# Antibody design against a Fusobacterium YcaO domain-containing protein

The binder covers a stretch of the target where strands carrying charged side chains meet hydrophobic helix faces and a loop. The target is a YcaO domain-containing protein from Fusobacterium, possibly just one domain of it, and the binder is an antibody Fv.

Target sequence: MEEQSILNYCIKNFLKNYNTQPRFKASVDSKYIEVELFFSQGDLNPISVGFCSNYNSLNEGYCTAAINAFKNLDSSLLP

Starting binder: VH: QVQLQESGPGLVKPSETLSLTCTVSGGSISSDRWSWVRQPPGKGLEWIGYIRRRGRTNYNPSLKSRLTISVDMSKSQFSLTLSSATAADTAVYYCAREPSDSSSNALDYWGQGTLVTVSS VL: DIVMTQSPLSLPVTPGEPASISCRSSQSDPGLLWFTEFAWYLQKPGQSPQLLIYLDSNRFSGVPDRFSGSGSGTDFTLKISRVEAEDVGVYYCMQAILALITFGQGTRLEIK

Here is the predicted structure of the unmutated complex.
């Protein structure tokens, strides 16, 4: 829930700064969740990657990994 | 161009292990996601699972307890094993690619498929 | 578990006429929309599935522009503006969400 609000804030700032929507590609395995961040054009390489290994639910984990991808790209995108 | 070809026994006895191999040419097996999809005769598609870089896997929960997907980088192959086969596992099995340099999860290249029949 | 429901299941079409296939996902959590993709595939008789539409509305390379995908949330549509004889086959929608892939049950398009 709080992770979702932070993610929504990052997405809004990304749109403001880059004039495009972000896209996400998620992966999961026994060790961690990985989220790759892309510009909205689907045929480009990822511009950042975030991870999460400690989460209470898959939704929390995916949101946290996505937030970390924004942080690794440009920490000013976070609240 | 990426090409995929499934191979393996077409007949499997009940309770035995179903094993298939997909040979990949024209692409980088180490970087993409490589999926197995099956189709029972006259029915729809069911995603089985994928393997990606560093041998990481994700499996359809309905099959997870019996399923192993692995990769052999030196042979440009990835493989499927499904233990304790039953008649319900009779299907055409496809291997397919999901490109790593795209935000899409879509399967852009598919093998021709191979029928596996589970029958005594 | 996610259920992908296609409508109609059988679609007889006169050549030259439009066709429309709908797909609905049972997954409705708005928090997951950012991690969700729809795609469409055609399986022609005796062939492997081939990708038509990815990322909700993007045509795959070599797919004619008479095919289009659209929709939002949980409801997606594939349209064929003018059906040709070569379009015969079974159409599958696919949802990818949180690295899980689910296919619809298929829509059989036939020439009547």
């Amino acid at each position: 829930m709080e992770e979702q609000s932070i993610l929504n804030y990052c997405i809004k700032n990304f749109l403001k700064n880059y004039n495009t929507q972000p896209r996400f590609k998620a992966s999961v395995d026994s060790k961690y969740i990985e989220v790759e961040l892309f510009f909205s054009q689907g045929d480009l390489n990822p511009i950042s990657v975030g991870f999460c290994s400690n989460y209470n639910s898959l939704n929390e984990g995916y949101c946290t990994a996505a937030i970390n991808a924004f942080k690794n790209l440009d920490s000013s995108l976070l609240p | 161009q990426v090409q995929l070809q499934e191979s393996g026994p077409g007949l499997v006895k009940p309770s035995e292990t179903l094993s298939l191999t997909c040979t990949v040419s024209g692409g980088s097996i180490s970087s993409d996601r490589w999926s197995w999809v099956r189709q029972p005769p006259g029915k729809g598609l069911e995603w089985i699972g994928y393997i990606r870089r560093r041998g990481r896997t994700n499996y359809n929960p309905s099959l997870k307890s019996r399923l192993t997907i692995s990769v052999d980088m030196s042979k440009s192959q990835f493989s499927l094993t499904l233990s304790s086969a039953t008649a319900a596992d009779t299907a055409v099995y496809y291997c397919a690619r999901e490109p790593s340099d795209s935000s899409s999860n879509a399967l852009d290249y598919w093998g021709q498929g191979t029928l596996v029949t589970v029958s005594s | 578990d996610i259920v992908m429901t296609q409508s109609p299941l059988s679609l007889p079409v006169t050549p030259g006429e439009p066709a429309s296939i709908s797909c609905r996902s049972s997954q409705s959590d708005p928090g997951l929309l950012w991690f969700t993709e729809f795609a469409w595939y055609l399986q022609k008789p005796g062939q492997s599935p081939q990708l038509l539409i990815y990322l909700d509305s993007n045509r795959f390379s070599g797919v004619p522009d008479r095919f289009s995908g659209s929709g939002s949330g949980t409801d997606f549509t594939l349209k064929i503006s003018r059906v040709e004889a070569e379009d015969v086959g079974v159409y599958y929608c696919m949802q990818a969400i949180l690295a899980l892939i689910t296919f619809g049950q298929g829509t059989r398009l036939e020439i009547k």

All structures and binding outcomes here come from computation, not measurement. Numbering runs sequentially along each chain. Binder residues are marked heavy or light, and all others belong to the target. Each mutant is built on the baseline, the best design up to that point, and compared with it.

## 1. Heavy D101L and light N58K

Heavy Asp101 in CDR-H3 skims the target's loop from Gly42 to Asn45, while light Asn58 in CDR-L2 has no lasting contact. With both swaps, predicted affinity rises, and this mutant becomes the baseline.

Both new side chains lie loosely against that loop, near Asp43. Removing a negative charge and adding a positive one plausibly suits this acidic neighbour, though neither swap can be credited alone.

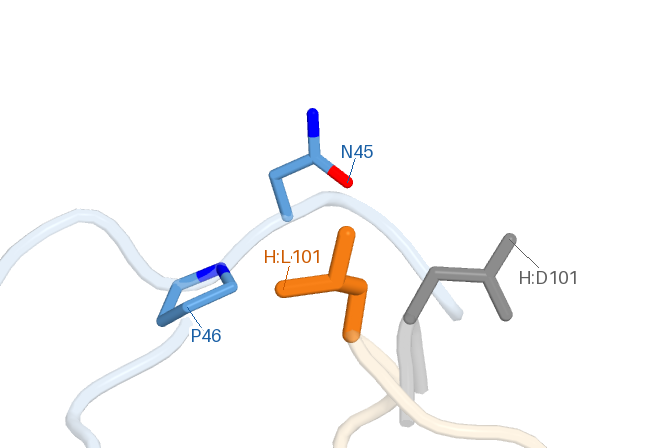
Heavy D101L beside target Asn45 and Pro46, with the old side chain gray, the new one orange and target residues blue. Only one of the repeated predictions is pictured each time, with dashes for its possible hydrogen bonds; the description keeps to bonds found in a majority of the models.

## 2. Light L55S and light L98E

Light Leu55 in CDR-L2 rests against Arg23. Light Leu98 in CDR-L3 leans on Tyr62 and hydrogen-bonds to it through its own backbone. The mutant's predicted grip is far looser than before.

The serine meets Gln41 instead of Arg23, and the glutamate keeps the Tyr62 contacts while reaching Leu58. Losing the Arg23 contact or putting charge against hydrophobic residues could each be costly.

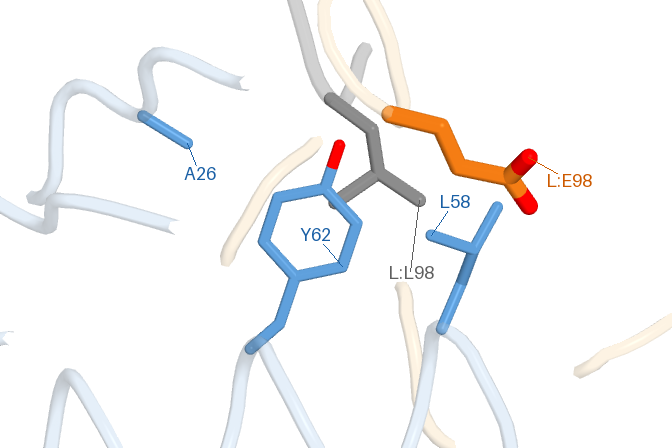
Light L98E with target Ala26, Leu58 and Tyr62.

## 3. Heavy S103Y

Heavy Ser103 in CDR-H3 sits against Arg23 and Phe38 and hydrogen-bonds to the Gly42 backbone. If S103Y is made, the binder is expected to bind much worse.

Tyrosine touches Arg23, Phe38 and Asp43, but the Gly42 bond disappears and light Leu55 leaves Arg23. The ring is probably too bulky here.

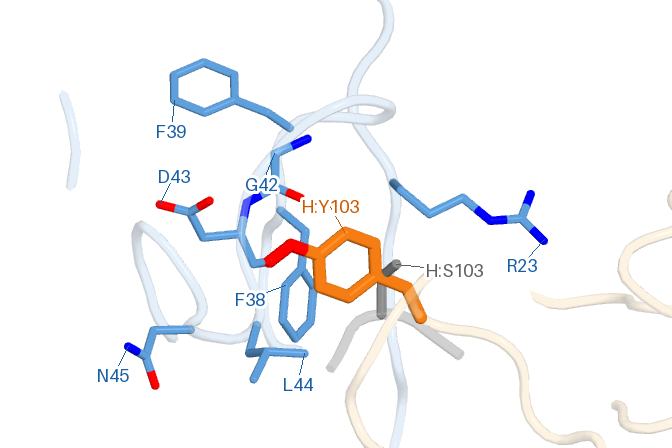
Heavy S103Y among target Arg23, Phe38, Gly42 and Asp43.

## 4. Heavy Y50P

Heavy Tyr50 in CDR-H2 only grazes Ala26 and Ser27. Y50P pushes predicted binding sharply downward.

Proline makes no lasting contact. Heavy Arg33 trades its hydrogen bonds to Ala26 and Ser27 for a salt bridge with Glu36, and heavy Arg52 loses Glu34. The tyrosine may hold these arginines in position.

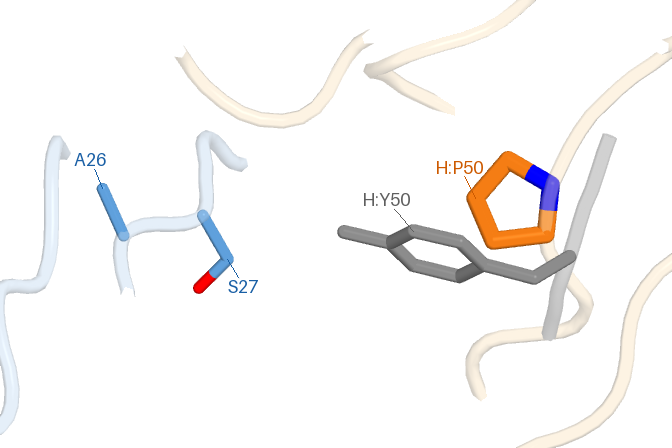
Heavy Y50P near target Ala26 and Ser27.

## 5. Heavy R33N

Heavy Arg33 in CDR-H1 hydrogen-bonds to Ser27 and the Ala26 backbone, despite lying near the positive Lys25. Next to the baseline, the R33N mutant is predicted to bind worse.

Asparagine merely brushes Lys25 and seems too short to make those bonds. They apparently matter more than relief from charge repulsion.

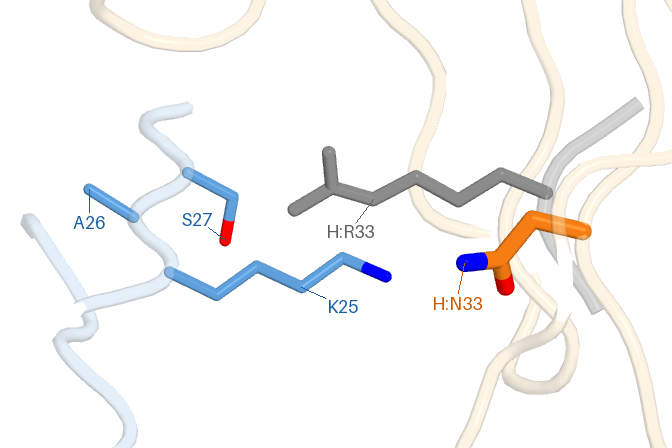
Heavy R33N with target Lys25, Ala26 and Ser27.

## 6. Light F35E

Light Phe35 in CDR-L1 nestles among Leu7, Phe24, Val35, Tyr62 and Ala66. With F35E, computed affinity falls.

Glutamate only skirts Phe24 through Ala26, although light Trp34 picks up Leu7 and Tyr62. A charged side chain is likely a poor replacement for a ring in this hydrophobic pocket.

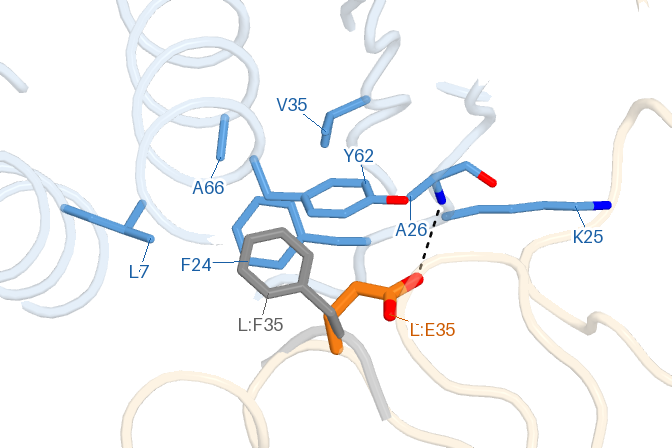
Light F35E with target Leu7, Phe24, Val35, Tyr62 and Ala66.

## 7. Light A99G

Light Ala99 in CDR-L3 makes faint contact with Ala26 through Val28. The A99G mutant's modelled grip is about as tight as before, so the baseline stands.

Glycine still grazes Ala26. The missing methyl group apparently contributes little.

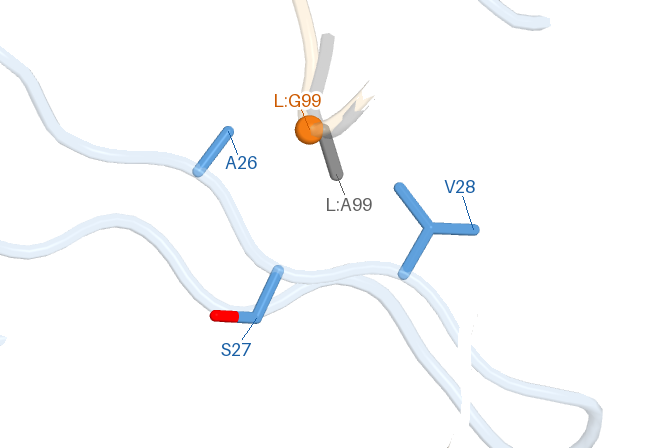
Light A99G near target Ala26, Ser27 and Val28.

## 8. Heavy S104T

Heavy Ser104 in CDR-H3 hydrogen-bonds to Lys25 through its backbone. If S104T is made, the binder is expected to bind about equally well, and serine stays.

Threonine keeps the bond. A backbone contact can presumably survive such a modest side-chain change.

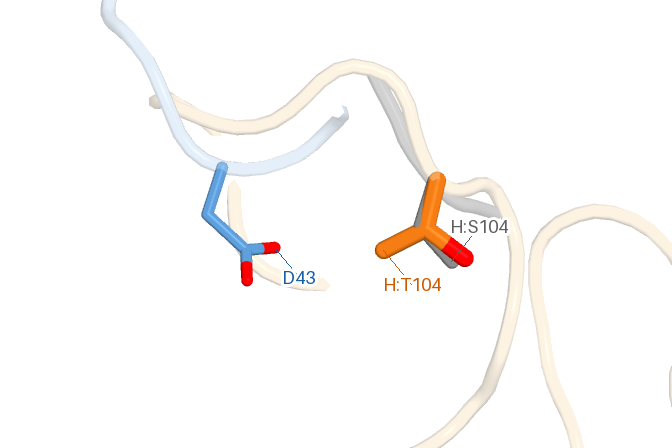
Heavy S104T beside target Asp43.

## 9. Light D29S

Light Asp29 in CDR-L1 hydrogen-bonds to Asn59. D29S leaves predicted binding essentially unmoved and is not kept.

Serine has no persistent target contact, which suggests that the lost bond is dispensable.

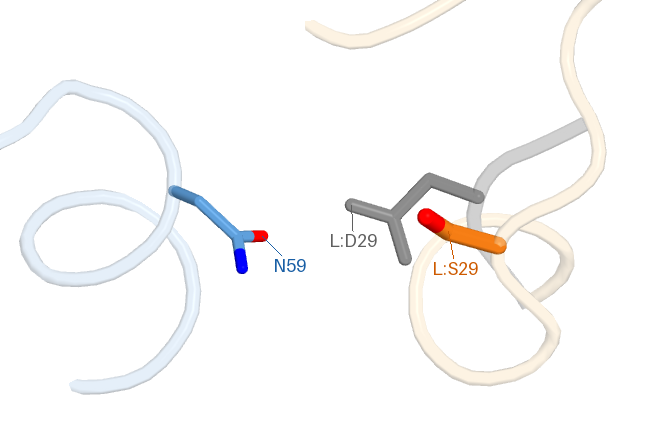
Light D29S near target Asn59.

## 10. Light L98S

Light Leu98 lies against Tyr62, with a backbone hydrogen bond to it. Next to the baseline, the L98S mutant is predicted to bind about equally well, so leucine remains.

Serine still touches Tyr62 but loses the bond, while heavy Arg52 gains a salt bridge to the target's Asp29. Leucine thus seems inessential, though this does not settle which swap hurt mutant 2.

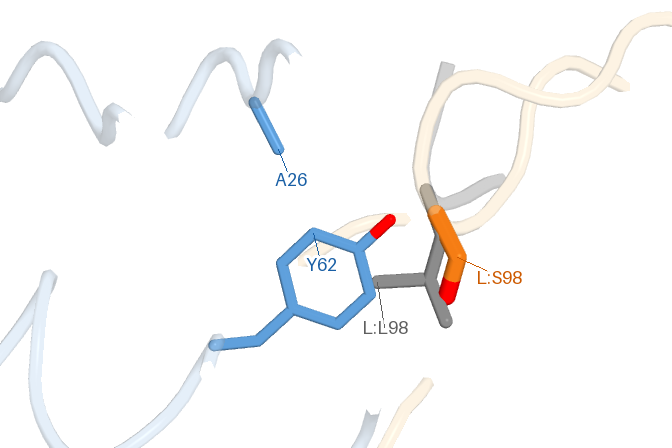
Light L98S with target Ala26 and Tyr62.

## 11. Heavy Y50H

Heavy Tyr50 is only loosely in touch with Ala26 and Ser27. With Y50H, predicted affinity drops.

Histidine holds no contact, and light Phe35 slips off Leu7. As with proline, heavy Arg33 abandons Ala26 and Ser27 for Glu36. Even another ring seems unable to supply the tyrosine's support.

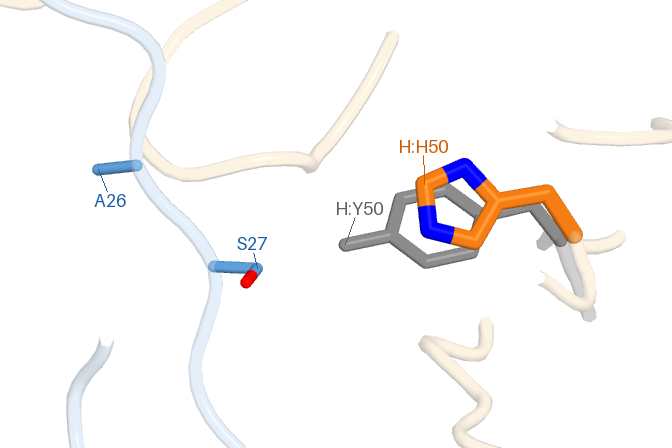
Heavy Y50H near target Ala26 and Ser27.

## 12. Light L33K

Light Leu33 in CDR-L1 has no regular contact with the target. The L33K mutant's predicted grip is tighter, making it the new baseline.

Lysine has no such contact either. Its neighbour, light Trp34, gains a backbone-to-backbone hydrogen bond with Phe24, while light Phe35 loses Ala66 and heavy Ser103 loses Arg23. The benefit may come indirectly, through loop shape.

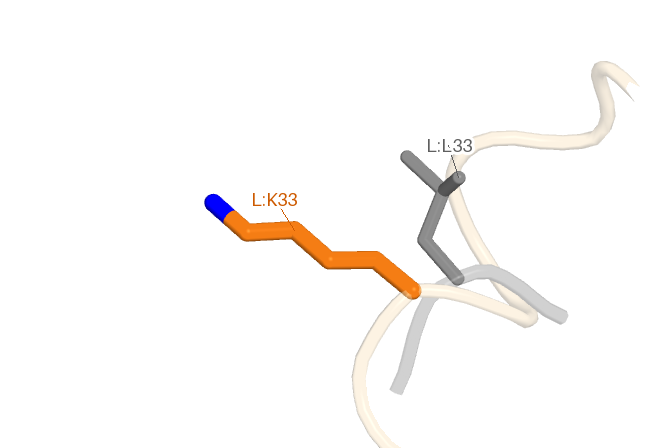
Light L33K, with no target residue close enough to be drawn.

## 13. Heavy N105L

Heavy Asn105 in CDR-H3 rests against Lys25. If N105L is made, the binder is expected to bind far worse.

Leucine keeps that contact, but heavy Leu101 leaves Pro46 and light Tyr54 loses a hydrogen bond to Asp43. Other contacts form, so the large drop is not clearly explained. A polar side chain may better suit the charged lysine.

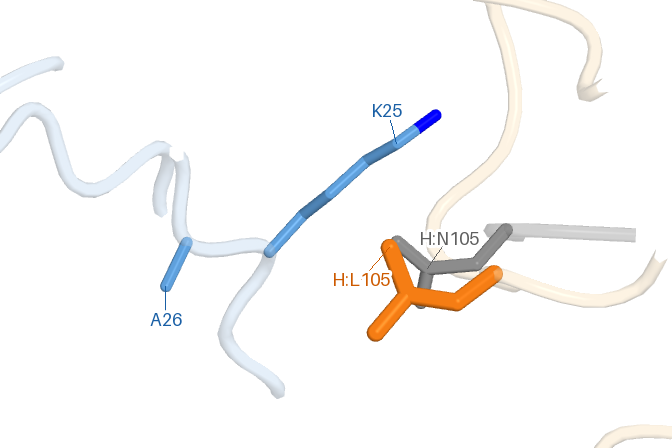
Heavy N105L with target Lys25 and Ala26.

## 14. Heavy S102N

Heavy Ser102 in CDR-H3 hydrogen-bonds to Lys25 through its own backbone, and also to the backbone of Asp43. S102N drives computed binding steeply downward.

Asparagine retains the Lys25 bond but only presses against Asp43, and heavy Leu101 loses Pro46. Serine's small hydroxyl probably fits this loop better than an amide.

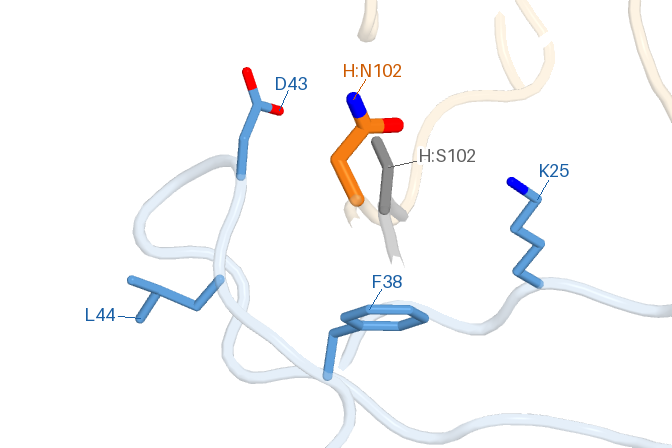
Heavy S102N with target Lys25, Phe38, Asp43 and Leu44.

## 15. Heavy Y50L and heavy E98Q

Heavy Tyr50 brushes Ser27 and Val28, and heavy Glu98 in CDR-H3 forms a salt bridge with Lys25. Next to the baseline, this mutant is predicted to bind worse.

Leucine makes no lasting contact, and heavy Arg33 again exchanges its Ala26 bond for Glu36. Neutral glutamine cannot keep the salt bridge and only grazes Lys25. Either change could account for the decline.

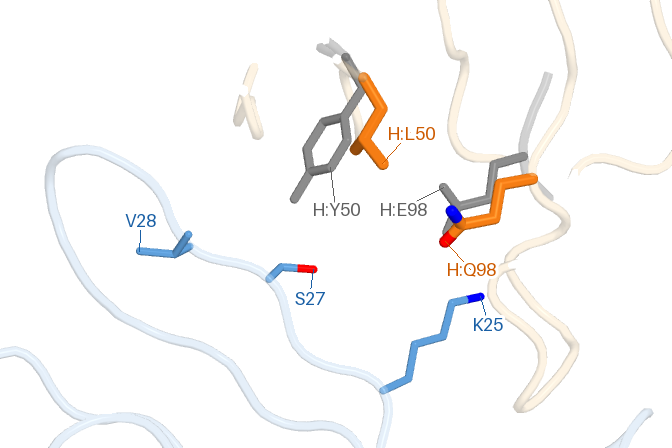
Heavy E98Q and Y50L with target Lys25, Ser27 and Val28.

## 16. Light G31L

Light Gly31 in CDR-L1 scarcely reaches Gln4 and Tyr62. With G31L, modelled affinity rises, and the swap joins the baseline.

Leucine settles against Gln4 and Leu7, and light Phe35 regains Ala66. The added hydrophobic contact likely outweighs the contacts lost at Pro46 and between light Tyr54 and Asp43.

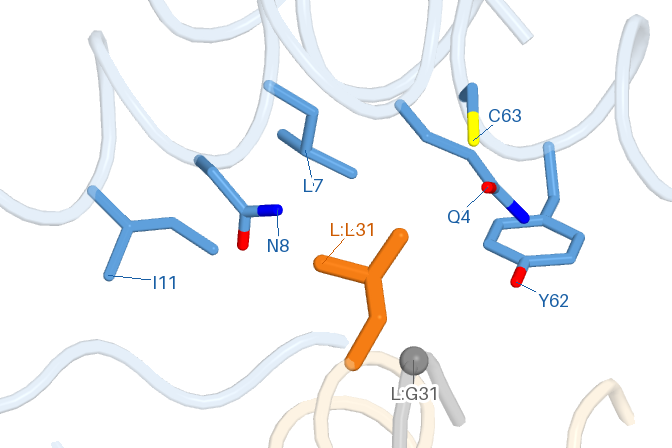
Light G31L with target Gln4, Leu7, Ile11 and Tyr62.

## 17. Heavy R33V and light L31I

Heavy Arg33 lies along Ser27, hydrogen-bonding to it and to the Ala26 backbone. Light Leu31 touches Gln4 and Leu7. The mutant's predicted grip is much looser than before.

Isoleucine preserves the helix contacts, whereas valine loses touch with the target. Heavy Tyr50 also loses a bond to Val28, and light Lys58 its salt bridge with Asp43. Given R33N, removing the arginine is the likelier cause, but the swaps are not separated.

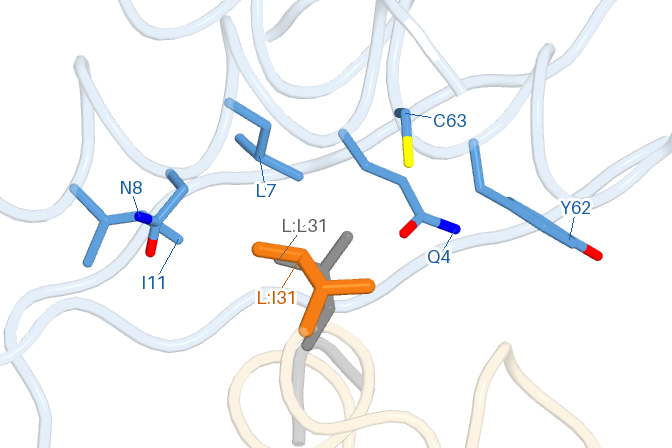
Light L31I with target Gln4, Leu7, Ile11 and Tyr62.

## The final design

The best design overall is mutant 16, carrying heavy D101L and light G31L, L33K and N58K. It is predicted to bind far better than the starting binder, and its interface is modelled with confidence.

Final binder: VH: QVQLQESGPGLVKPSETLSLTCTVSGGSISSDRWSWVRQPPGKGLEWIGYIRRRGRTNYNPSLKSRLTISVDMSKSQFSLTLSSATAADTAVYYCAREPSLSSSNALDYWGQGTLVTVSS VL: DIVMTQSPLSLPVTPGEPASISCRSSQSDPLLKWFTEFAWYLQKPGQSPQLLIYLDSKRFSGVPDRFSGSGSGTDFTLKISRVEAEDVGVYYCMQAILALITFGQGTRLEIK

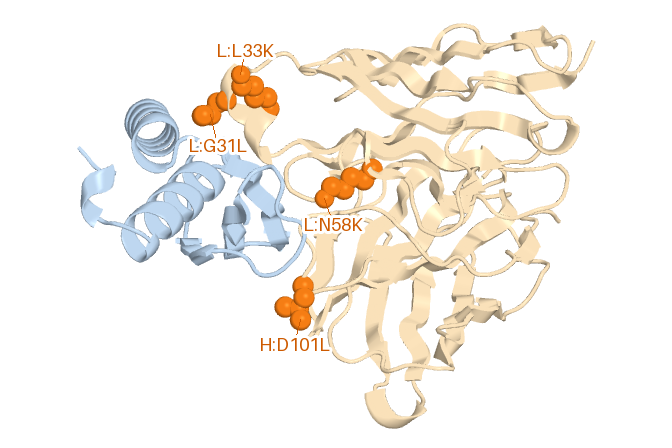
The final complex, with the target pale blue, the binder pale orange and side chains that differ from the start as orange spheres.

## What this target wants

On the hydrophobic patch around Leu7, Phe24 and Tyr62, the predictions favor an aromatic ring at light 35 and leucine at light 31. Light Trp34 adds contact with Ile11 and Phe24, and lysine is preferred to leucine at light 33, probably for indirect reasons.

Along the strands, they favor a long hydrogen-bond donor at heavy Arg33, with heavy Tyr50 apparently supporting it. Salt bridges join heavy Glu98 to Lys25, heavy Arg52 to Glu34 and heavy Arg56 to Asp29, though none is tested alone.

Near Lys25 and the Asp43 loop, the predictions favor small serines at heavy 102 and 103, asparagine at heavy 105, and the pairing of heavy Leu101 with light Lys58. They disfavor enlarging those serines, making heavy 105 hydrophobic, shortening heavy Arg33, replacing heavy Tyr50 or putting an acid at light 35. Light 29, 98 and 99 and heavy 104 tolerate the single swaps tried, with no predicted gain.